# Fitting an antibody to a helix of a YolD-like protein

A tyrosine stands out from a helix of a YolD-like protein from Campylobacter, its broad ring set among glutamates, an alanine and a leucine. This protein is our target, and the patch offers a binder both oily surface and negative charge.

The target sequence is: MKNDRAKIFSSFNPLSTLSKALREQERQASQKLEIDEAKAYENLEILSTLKPGDNISLTYHDGFDCIHLSGLTTQINLKLQKINIAKTEINFNDIYDITKNS

Our starting binder is an antibody Fv, with a heavy-chain and a light-chain variable domain: VH: QVQLLQGGAGLLKPSETLSLTCAVYGGSLRNLVISWIRQPPGKGLEWIGEIKHDGSTNYNPSLESRISISVDTSKNQVFLRVRFVTAADTAVYFCSGAFGRSGRLGILTIWGQGTMVTVSS VL: DIVMTQSPLSLPVTPGEPASISCRSSQSLGAEYTPGRLVWYLQKPGQAPHLLIYLGLLRHSGVPGRFSGSGSGTDFTLKISRVEVEDVGVYYCMQTLQLPLTFGQGTKLEIK

Here is the predicted structure of the unmutated complex.
């Protein structure tokens, strides 16, 4: 979503461009943290046991931020390494942590 | 990258105790479950047992009475002992690592180079 | 113990041709929604085994795309779409469902 700041002052065109760049930098994805191989395999163990309807909690990188999400699994595709929670599709490689809720 | 390097003597007489070492480089034992696997010459693979970093073990029931697996976390090393060896224990012995603290997937991803152990007649 | 049975035990192939190796387990290694708890290894001459396929279908990092795994329940297959000379060695399946971990007998792939 773009904000137009030109209505304030036309002489702020350089500052408006800089302000957009700073806001994009602030929205720049937080650095995607690497998880170690042990955690990746621990996550995979949980993922490999899931079926549609299982209640889960996970933390993942959505391309911008680290997001915590809980809900019912709607689809699991091990071959493509993807999991769906409602309409959210998450790649296994983007998952930091996952647990089954009881 | 995590690597496993093996050590220990390869020539034994019957009734002696086999002792082998598996050293972990480039990673921590805390993140691995280490297994021992053996392969008699020209034959298949047999899982001997496993150890976690906390010292807990699981052994193949076929060998359980004679084997001991131990860990020294300060040295990042795992040890295999097989008591009362016979010619049937002649094999290449491998250590192998599964990533994860539980190791429940059992995926032996990293392997040592192997140690040939010969038990003379 | 879960018994793993491979066929064939000897597999001579011509480079460039496909190859297929079967692995059967004495009990199911996974249900409808769970992947098979099965791993494929290649042991090249004079080397330790190295991981090819895990969970019955996932390729390990660095494994060429000509290798693929399939199957479910008690029946699993490793396929090589075009065999290359460096693929020679002994292929093992291993179940990871329960301890003790158990291997198939091995399939020796060799160039004819």
């Amino acid at each position: 979503m773009k904000n137009d700041r030109a209505k304030i002052f036309s002489s702020f065109n350089p500052l408006s461009t800089l302000s957009k760049a700073l806001r994009e930098q602030e929205r720049q994805a937080s650095q995607k943290l690497e998880i170690d191989e042990a955690k990746a395999y621990e996550n995979l163990e949980i993922l490999s046991t899931l079926k549609p309807g299982d209640n889960i909690s996970l933390t993942y990188h959505d391309g911008f931020d680290c997001i915590h999400l809980s809900g019912l699994t709607t689809q699991i595709n091990l071959k493509l390494q993807k999991i769906n929670i409602a309409k959210t599709e998450i790649n296994f490689n983007d998952i930091y942590d996952i647990t089954k809720n009881s | 990258q995590v690597q496993l390097l093996q050590g220990g003597a390869g020539l034994l007489k019957p009734s002696e105790t086999l002792s082998l070492t598996c050293a972990v480089y480039g990673g921590s034992l805390r993140n691995l479950v280490i297994s021992w696997i053996r392969q008699p010459p020209g034959k298949g693979l047999e899982w001997i047992g496993e150890i976690k970093h906390d010292g807990s073990t699981n052994y193949n029931p076929s060998l359980e009475s004679r084997i001991s697996i131990s860990v020294d976390t300060s040295k990042n090393q795992v040890f295999l002992r097989v008591r009362f060896v016979t010619a049937a224990d002649t094999a290449v012995y491998f250590c192998s690592g599964a990533f994860g603290r539980s190791g429940r997937l059992g995926i032996l991803t990293i392997w040592g180079q192997g140690t040939m152990v010969t038990v003379s007649s | 113990d879960i018994v793993m049975t491979q066929s064939p035990l000897s597999l001579p192939v011509t480079p460039g041709e496909p190859a297929s190796i079967s692995c059967r387990s004495s009990q199911s290694l996974g249900a409808e929604y769970t992947p098979g708890r099965l791993v494929w290894y290649l042991q090249k001459p004079g080397q330790a085994p190295h991981l090819l396929i895990y969970l019955g279908l996932l390729r390990h990092s660095g494994v060429p795309g000509r290798f693929s795994g399939s199957g479910s329940g008690t029946d699993f297959t490793l396929k090589i779409s075009r065999v290359e000379v460096e693929d020679v060695g002994v292929y093992y399946c291993m179940q990871t469902l329960q301890l003790p971990l158990t291997f198939g007998q091995g399939t020796k792939l060799e160039i004819k």

Residues are numbered sequentially along each chain, not by an antibody scheme. Every structure and every change in binding here comes from computation, not measurement.

At the start, the heavy-chain loop CDR-H3 lies along the helix. Its F99, L105 and I107 gather around target Y41, while the backbone of its R101 hydrogen-bonds to target E42 and its S102 bonds to target E45. The light-chain loops cover neighbouring ground, including target L78 and K79.

## The light-chain loops and the base of CDR-H3

What is the expected affinity change for the variant with T to K at light-chain position 34? A large decrease. The threonine, in CDR-L1, only grazes target S48, yet with lysine there the binder can no longer be placed reliably on the target. Perhaps a long, charged side chain suits this loop less well than a short, branched one, but so faint a contact cannot settle the matter.

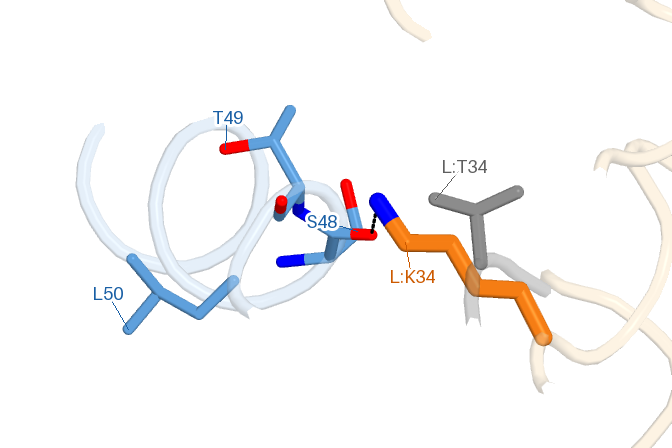
Light-chain T to K at position 34 near target S48, T49 and L50, with the old side chain gray, the new one orange and target residues blue. These views use one predicted model apiece and draw its polar contacts as dashes; the discussion ignores those that don't recur across predictions.

Is L to V at light-chain position 57 expected to increase affinity for the target? No; essentially no change is expected. The leucine, in CDR-L2, rests against target L78 and K79, and the smaller valine reaches both as well, which suggests that leucine's extra carbon adds little. Elsewhere, heavy-chain S102 loses its hydrogen bond to target E45. The swap is not kept.

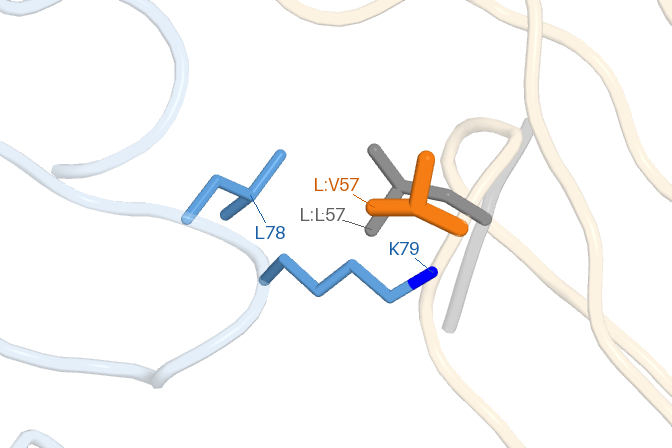
Light-chain L to V at position 57, beside target L78 and K79.

Does T to V at heavy-chain position 109 render the binder less effective? No; it is predicted to be about equally effective. Valine has threonine's shape with a methyl in place of the hydroxyl, and it turns a glancing touch on target Y41 into real packing. Heavy-chain F99 also picks up target A38. These contacts bring no clear benefit, so the starting design remains the best design so far.

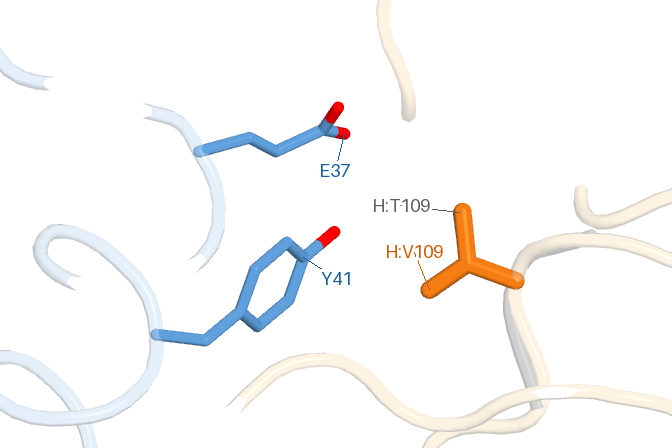
Heavy-chain T to V at position 109, with target E37 and Y41.

Good or bad for binding: Y to L at light-chain position 33? Bad, by prediction. The tyrosine lies against target K51 and P52, whereas leucine finds no lasting partner. Light-chain L55 and L58 also let go of target L78. A flat ring makes a good surface for proline and for the carbon stem of lysine, and the shorter leucine probably cannot span the gap. Tyrosine stays.

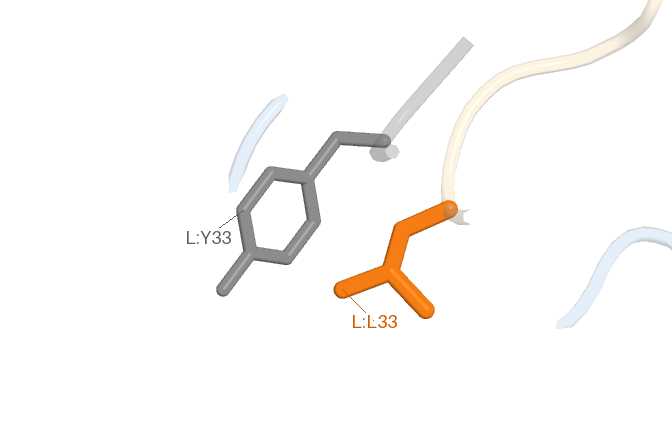
Light-chain Y to L at position 33, with the old binder laid onto the new pose and no target residue near enough to draw.

## CDR-H3 along the helix

Would G to F at heavy-chain position 100, together with I to L at heavy-chain position 107, hurt how this binder sticks? Yes, it's predicted to hurt badly. Beforehand, the glycine just brushes target A38 and E42, and the isoleucine leans on target Y41. Afterwards, no trustworthy arrangement of the complex emerges. One swap adds a large ring and the other moves a branch point, and this variant alone cannot divide the blame.

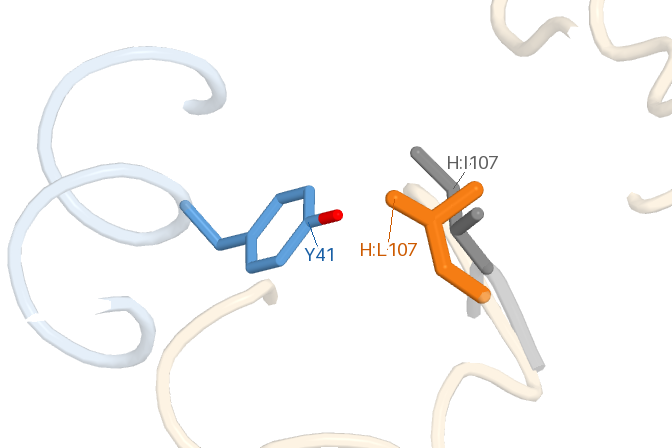
Heavy-chain I to L at position 107, next to target Y41.

What affinity change should we expect from G to Y at heavy-chain position 100, by itself? A steep decrease. Again the light touch on target A38 and E42 gives way to an uncertain placement, so a ring here is enough to do the damage. Glycine needs almost no room and allows backbone angles that other residues resist. Either property could explain why both variants with a ring here fail, and the glycine is retained.

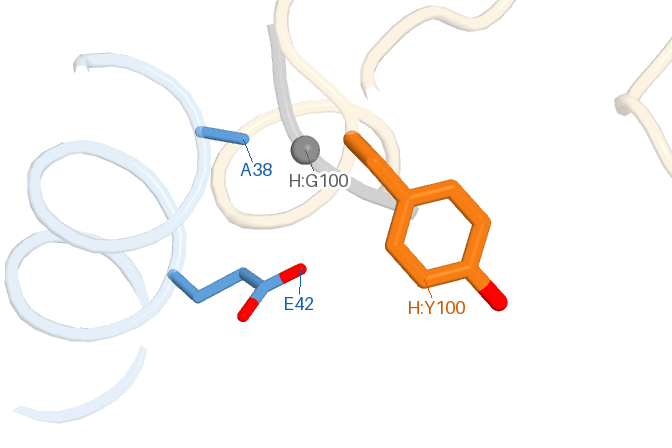
Heavy-chain G to Y at position 100, laid onto the earlier design's pose beside target A38 and E42.

Is T to L at heavy-chain position 109 expected to raise affinity? No; a decrease is expected. Like valine, leucine presses on target Y41 where threonine hardly reaches, and heavy-chain F99 again gains target A38. The contacts therefore don't explain why leucine fares worse. Possibly the position prefers a compact side chain that branches close to the backbone, as threonine and valine do. Leucine is set aside.

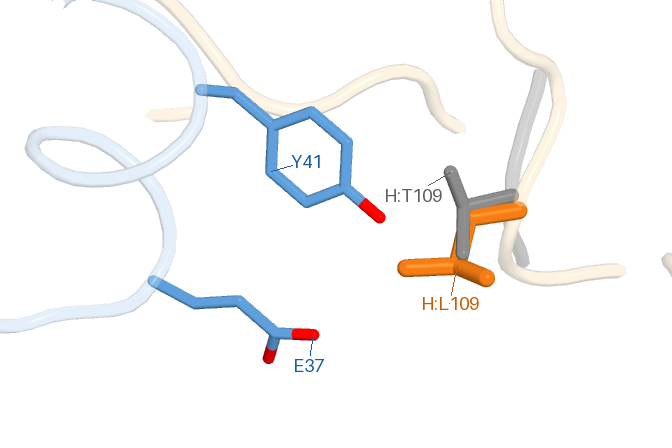
Heavy-chain T to L at position 109, with target E37 and Y41.

Does F to Y at heavy-chain position 99 make the binder less effective? No; it is modelled as about equally effective. The ring keeps its hold on target E37 and Y41 and adds A38, while light-chain L55 slips off target L78. The shared aromatic ring seems to do the work, with the hydroxyl merely tolerated. We keep phenylalanine.

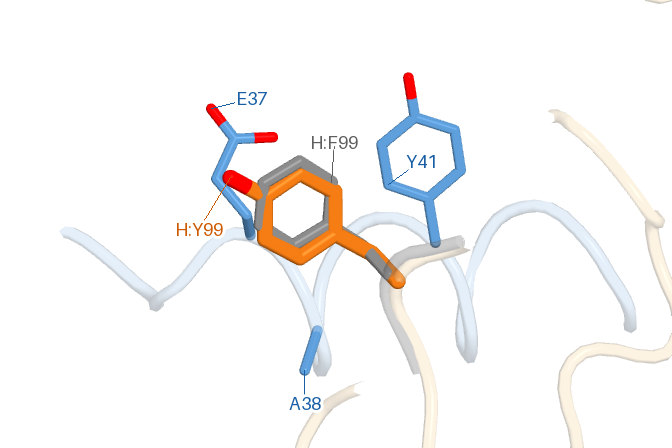
Heavy-chain F to Y at position 99, among target E37, A38 and Y41.

Is S to M at heavy-chain position 102 good or bad for binding? Very bad, the prediction says. Serine offers a hydrogen bond to target E45, and the methionine variant has no convincing fit to the target. Methionine is both longer and unable to donate that bond, so either crowding or lost polarity might be responsible.

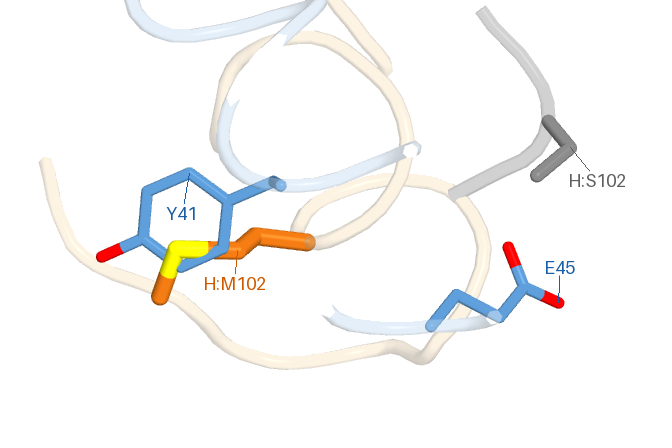
Heavy-chain S to M at position 102, laid onto the earlier design's pose with target Y41 and E45.

Would S to A at that same heavy-chain position hurt how the binder sticks? Yes, it's predicted to hurt a great deal. Here too, a design bonded to target E45 becomes one that cannot be placed with confidence. Alanine is simply serine without the hydroxyl, so the missing hydroxyl is a likelier common cause than bulk. It may help shape the loop as well, since the light-chain valine 57 variant loses the bond to target E45 at no evident cost. Serine stays.

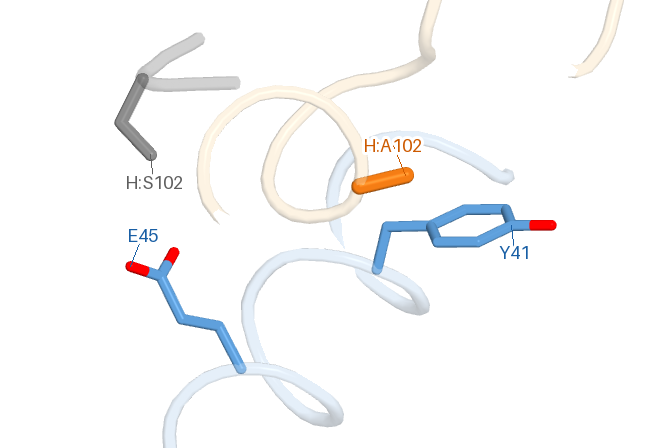
Heavy-chain S to A at position 102, laid onto the earlier design's pose with target Y41 and E45.

## Around the tip of CDR-H3, and CDR-L1

What is the expected affinity change for R to K at heavy-chain position 101 combined with G to S at light-chain position 30? An increase, making this the best design so far. Lysine keeps arginine's positive charge and its hydrogen bond to target E42, which comes from the binder's backbone. Light-chain position 30 has no settled contact with the target before or after. The contacts don't account for the gain, and neither swap can claim it alone. Both are carried forward.

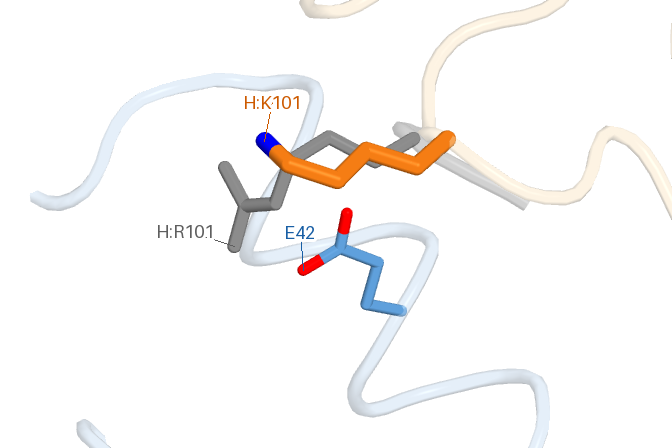
Heavy-chain R to K at position 101, beside target E42.

Are F to R at heavy-chain position 99 and L to N at heavy-chain position 105 expected to increase affinity? No; a large decrease is expected. In the best design so far, the phenylalanine covers target E37, A38 and Y41, and the leucine meets target L44 and E45. With both replaced, the binder has no dependable position. Polar side chains might seem natural among glutamates, but the pair probably gives up too much nonpolar packing. Neither is kept.

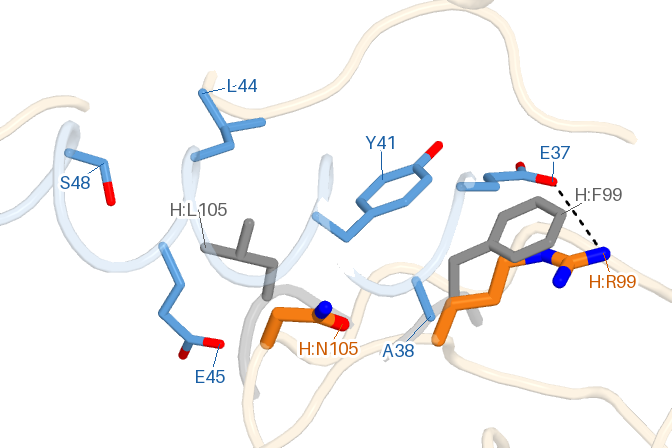
Heavy-chain F to R at position 99 and L to N at position 105, with target E37, A38, Y41, L44, E45 and S48.

Do R to K at heavy-chain position 104 and L to I at heavy-chain position 105 render the binder less effective? Yes, it is predicted to be far less effective. Lysine lies against target E45 as arginine does, and even adds a backbone hydrogen bond to it. Isoleucine, like leucine, touches target L44 and E45. Nothing in these contacts explains the loss or singles out either swap, and both are dropped. Chemically similar residues need not be interchangeable.

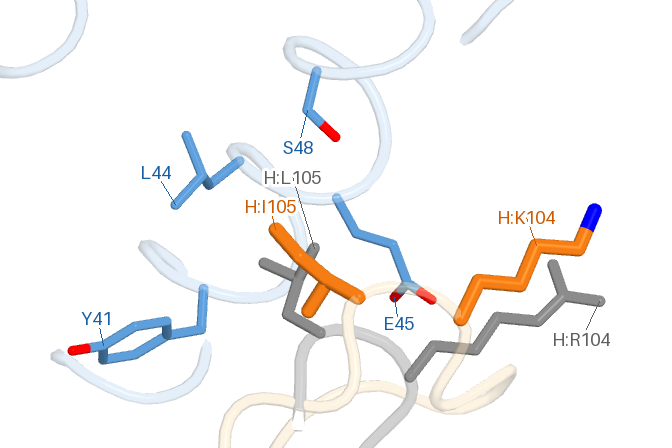
Heavy-chain R to K at position 104 and L to I at position 105, with target Y41, L44, E45 and S48.

## The base of CDR-H3, and CDR-L2

Good or bad for binding: T to V at heavy-chain position 109, now in the design carrying heavy-chain K101 and light-chain S30? Good, according to the prediction, and the swap is kept. Threonine only skims target E37 and Y41, while valine settles against Y41 and the binder shifts its pose. Heavy-chain N31 moves from target A38 to E42, and heavy-chain F99 leaves target E37. The backbone of heavy-chain K101 trades target E42 for E45, which the backbone of heavy-chain S102 now bonds to as well.

The same swap makes no real difference in the starting design. Its value apparently depends on the surrounding sequence, perhaps because that sequence allows the shift.

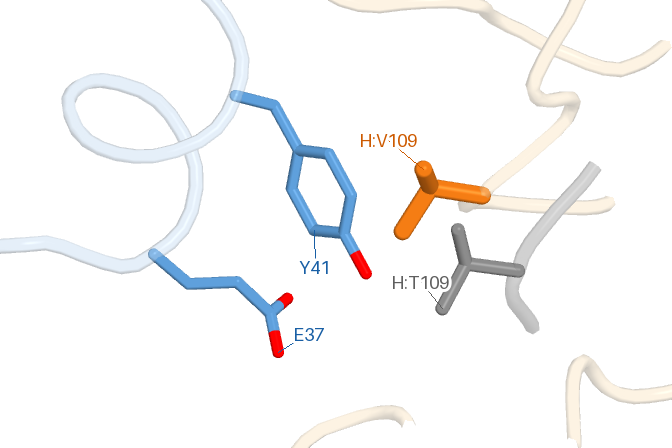
Heavy-chain T to V at position 109, near target E37 and Y41.

Would L to E at light-chain position 57 hurt how this binder sticks? No, it is actually predicted to help, and it is carried forward. Leucine sits against target K79, whereas glutamate only just reaches it. A negative charge near that lysine may offer some attraction, though no salt bridge is seen, or glutamate may simply suit a watery edge. Both readings fit the neutral result for valine, in that oily bulk seems to matter little here.

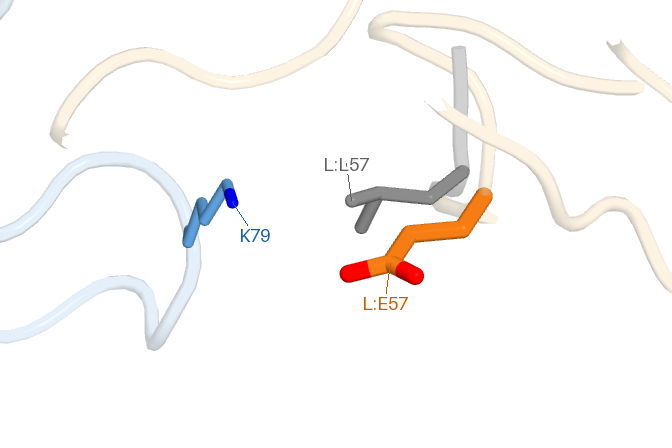
Light-chain L to E at position 57, beside target K79.

## The whole interface

The best design overall carries heavy-chain K101 and V109 with light-chain S30 and E57. It is predicted to bind far better than the start, and its interface is modelled with confidence.

Its sequence is: VH: QVQLLQGGAGLLKPSETLSLTCAVYGGSLRNLVISWIRQPPGKGLEWIGEIKHDGSTNYNPSLESRISISVDTSKNQVFLRVRFVTAADTAVYFCSGAFGKSGRLGILVIWGQGTMVTVSS VL: DIVMTQSPLSLPVTPGEPASISCRSSQSLSAEYTPGRLVWYLQKPGQAPHLLIYLGELRHSGVPGRFSGSGSGTDFTLKISRVEVEDVGVYYCMQTLQLPLTFGQGTKLEIK

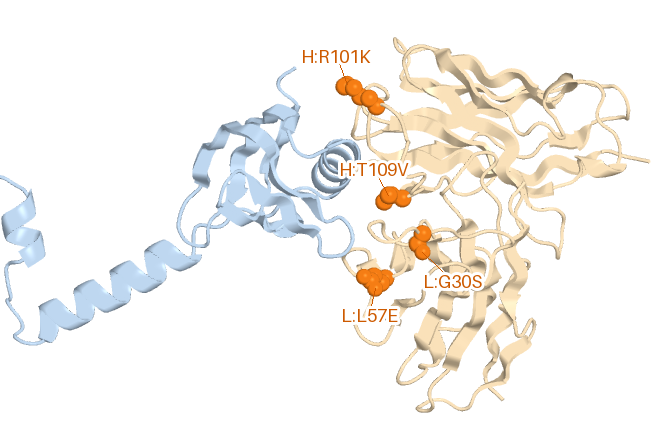
The whole final complex, with the target pale blue, the binder pale orange and the side chains that differ from the start as orange spheres.

So what does this target want from a binder? Around target Y41 and L44, the predictions favor nonpolar cover: an aromatic ring at heavy-chain 99, the original heavy-chain L105 and I107, light-chain Y54 and, in the right setting, a compact valine at heavy-chain 109. For target E45, they favor hydrogen bonds from the backbone of heavy-chain 101 to 104 and from serine at 102, with glycine kept at 100. Heavy-chain R104 also bonds to target S48, light-chain H60 to target E37 and Y41, and light-chain S61 to target E37. Near target K79, glutamate is favored at light-chain 57, while heavy-chain K101 and light-chain S30 are supported only as a pair.

On the light-chain side, the predictions argue against leucine at 33 and lysine at 34. On the heavy-chain side, they argue against a ring at 100, losing the hydroxyl at 102, leucine at 109, polar residues at 99 and 105 together, and even the mild-looking pairing of lysine at 104 with isoleucine at 105.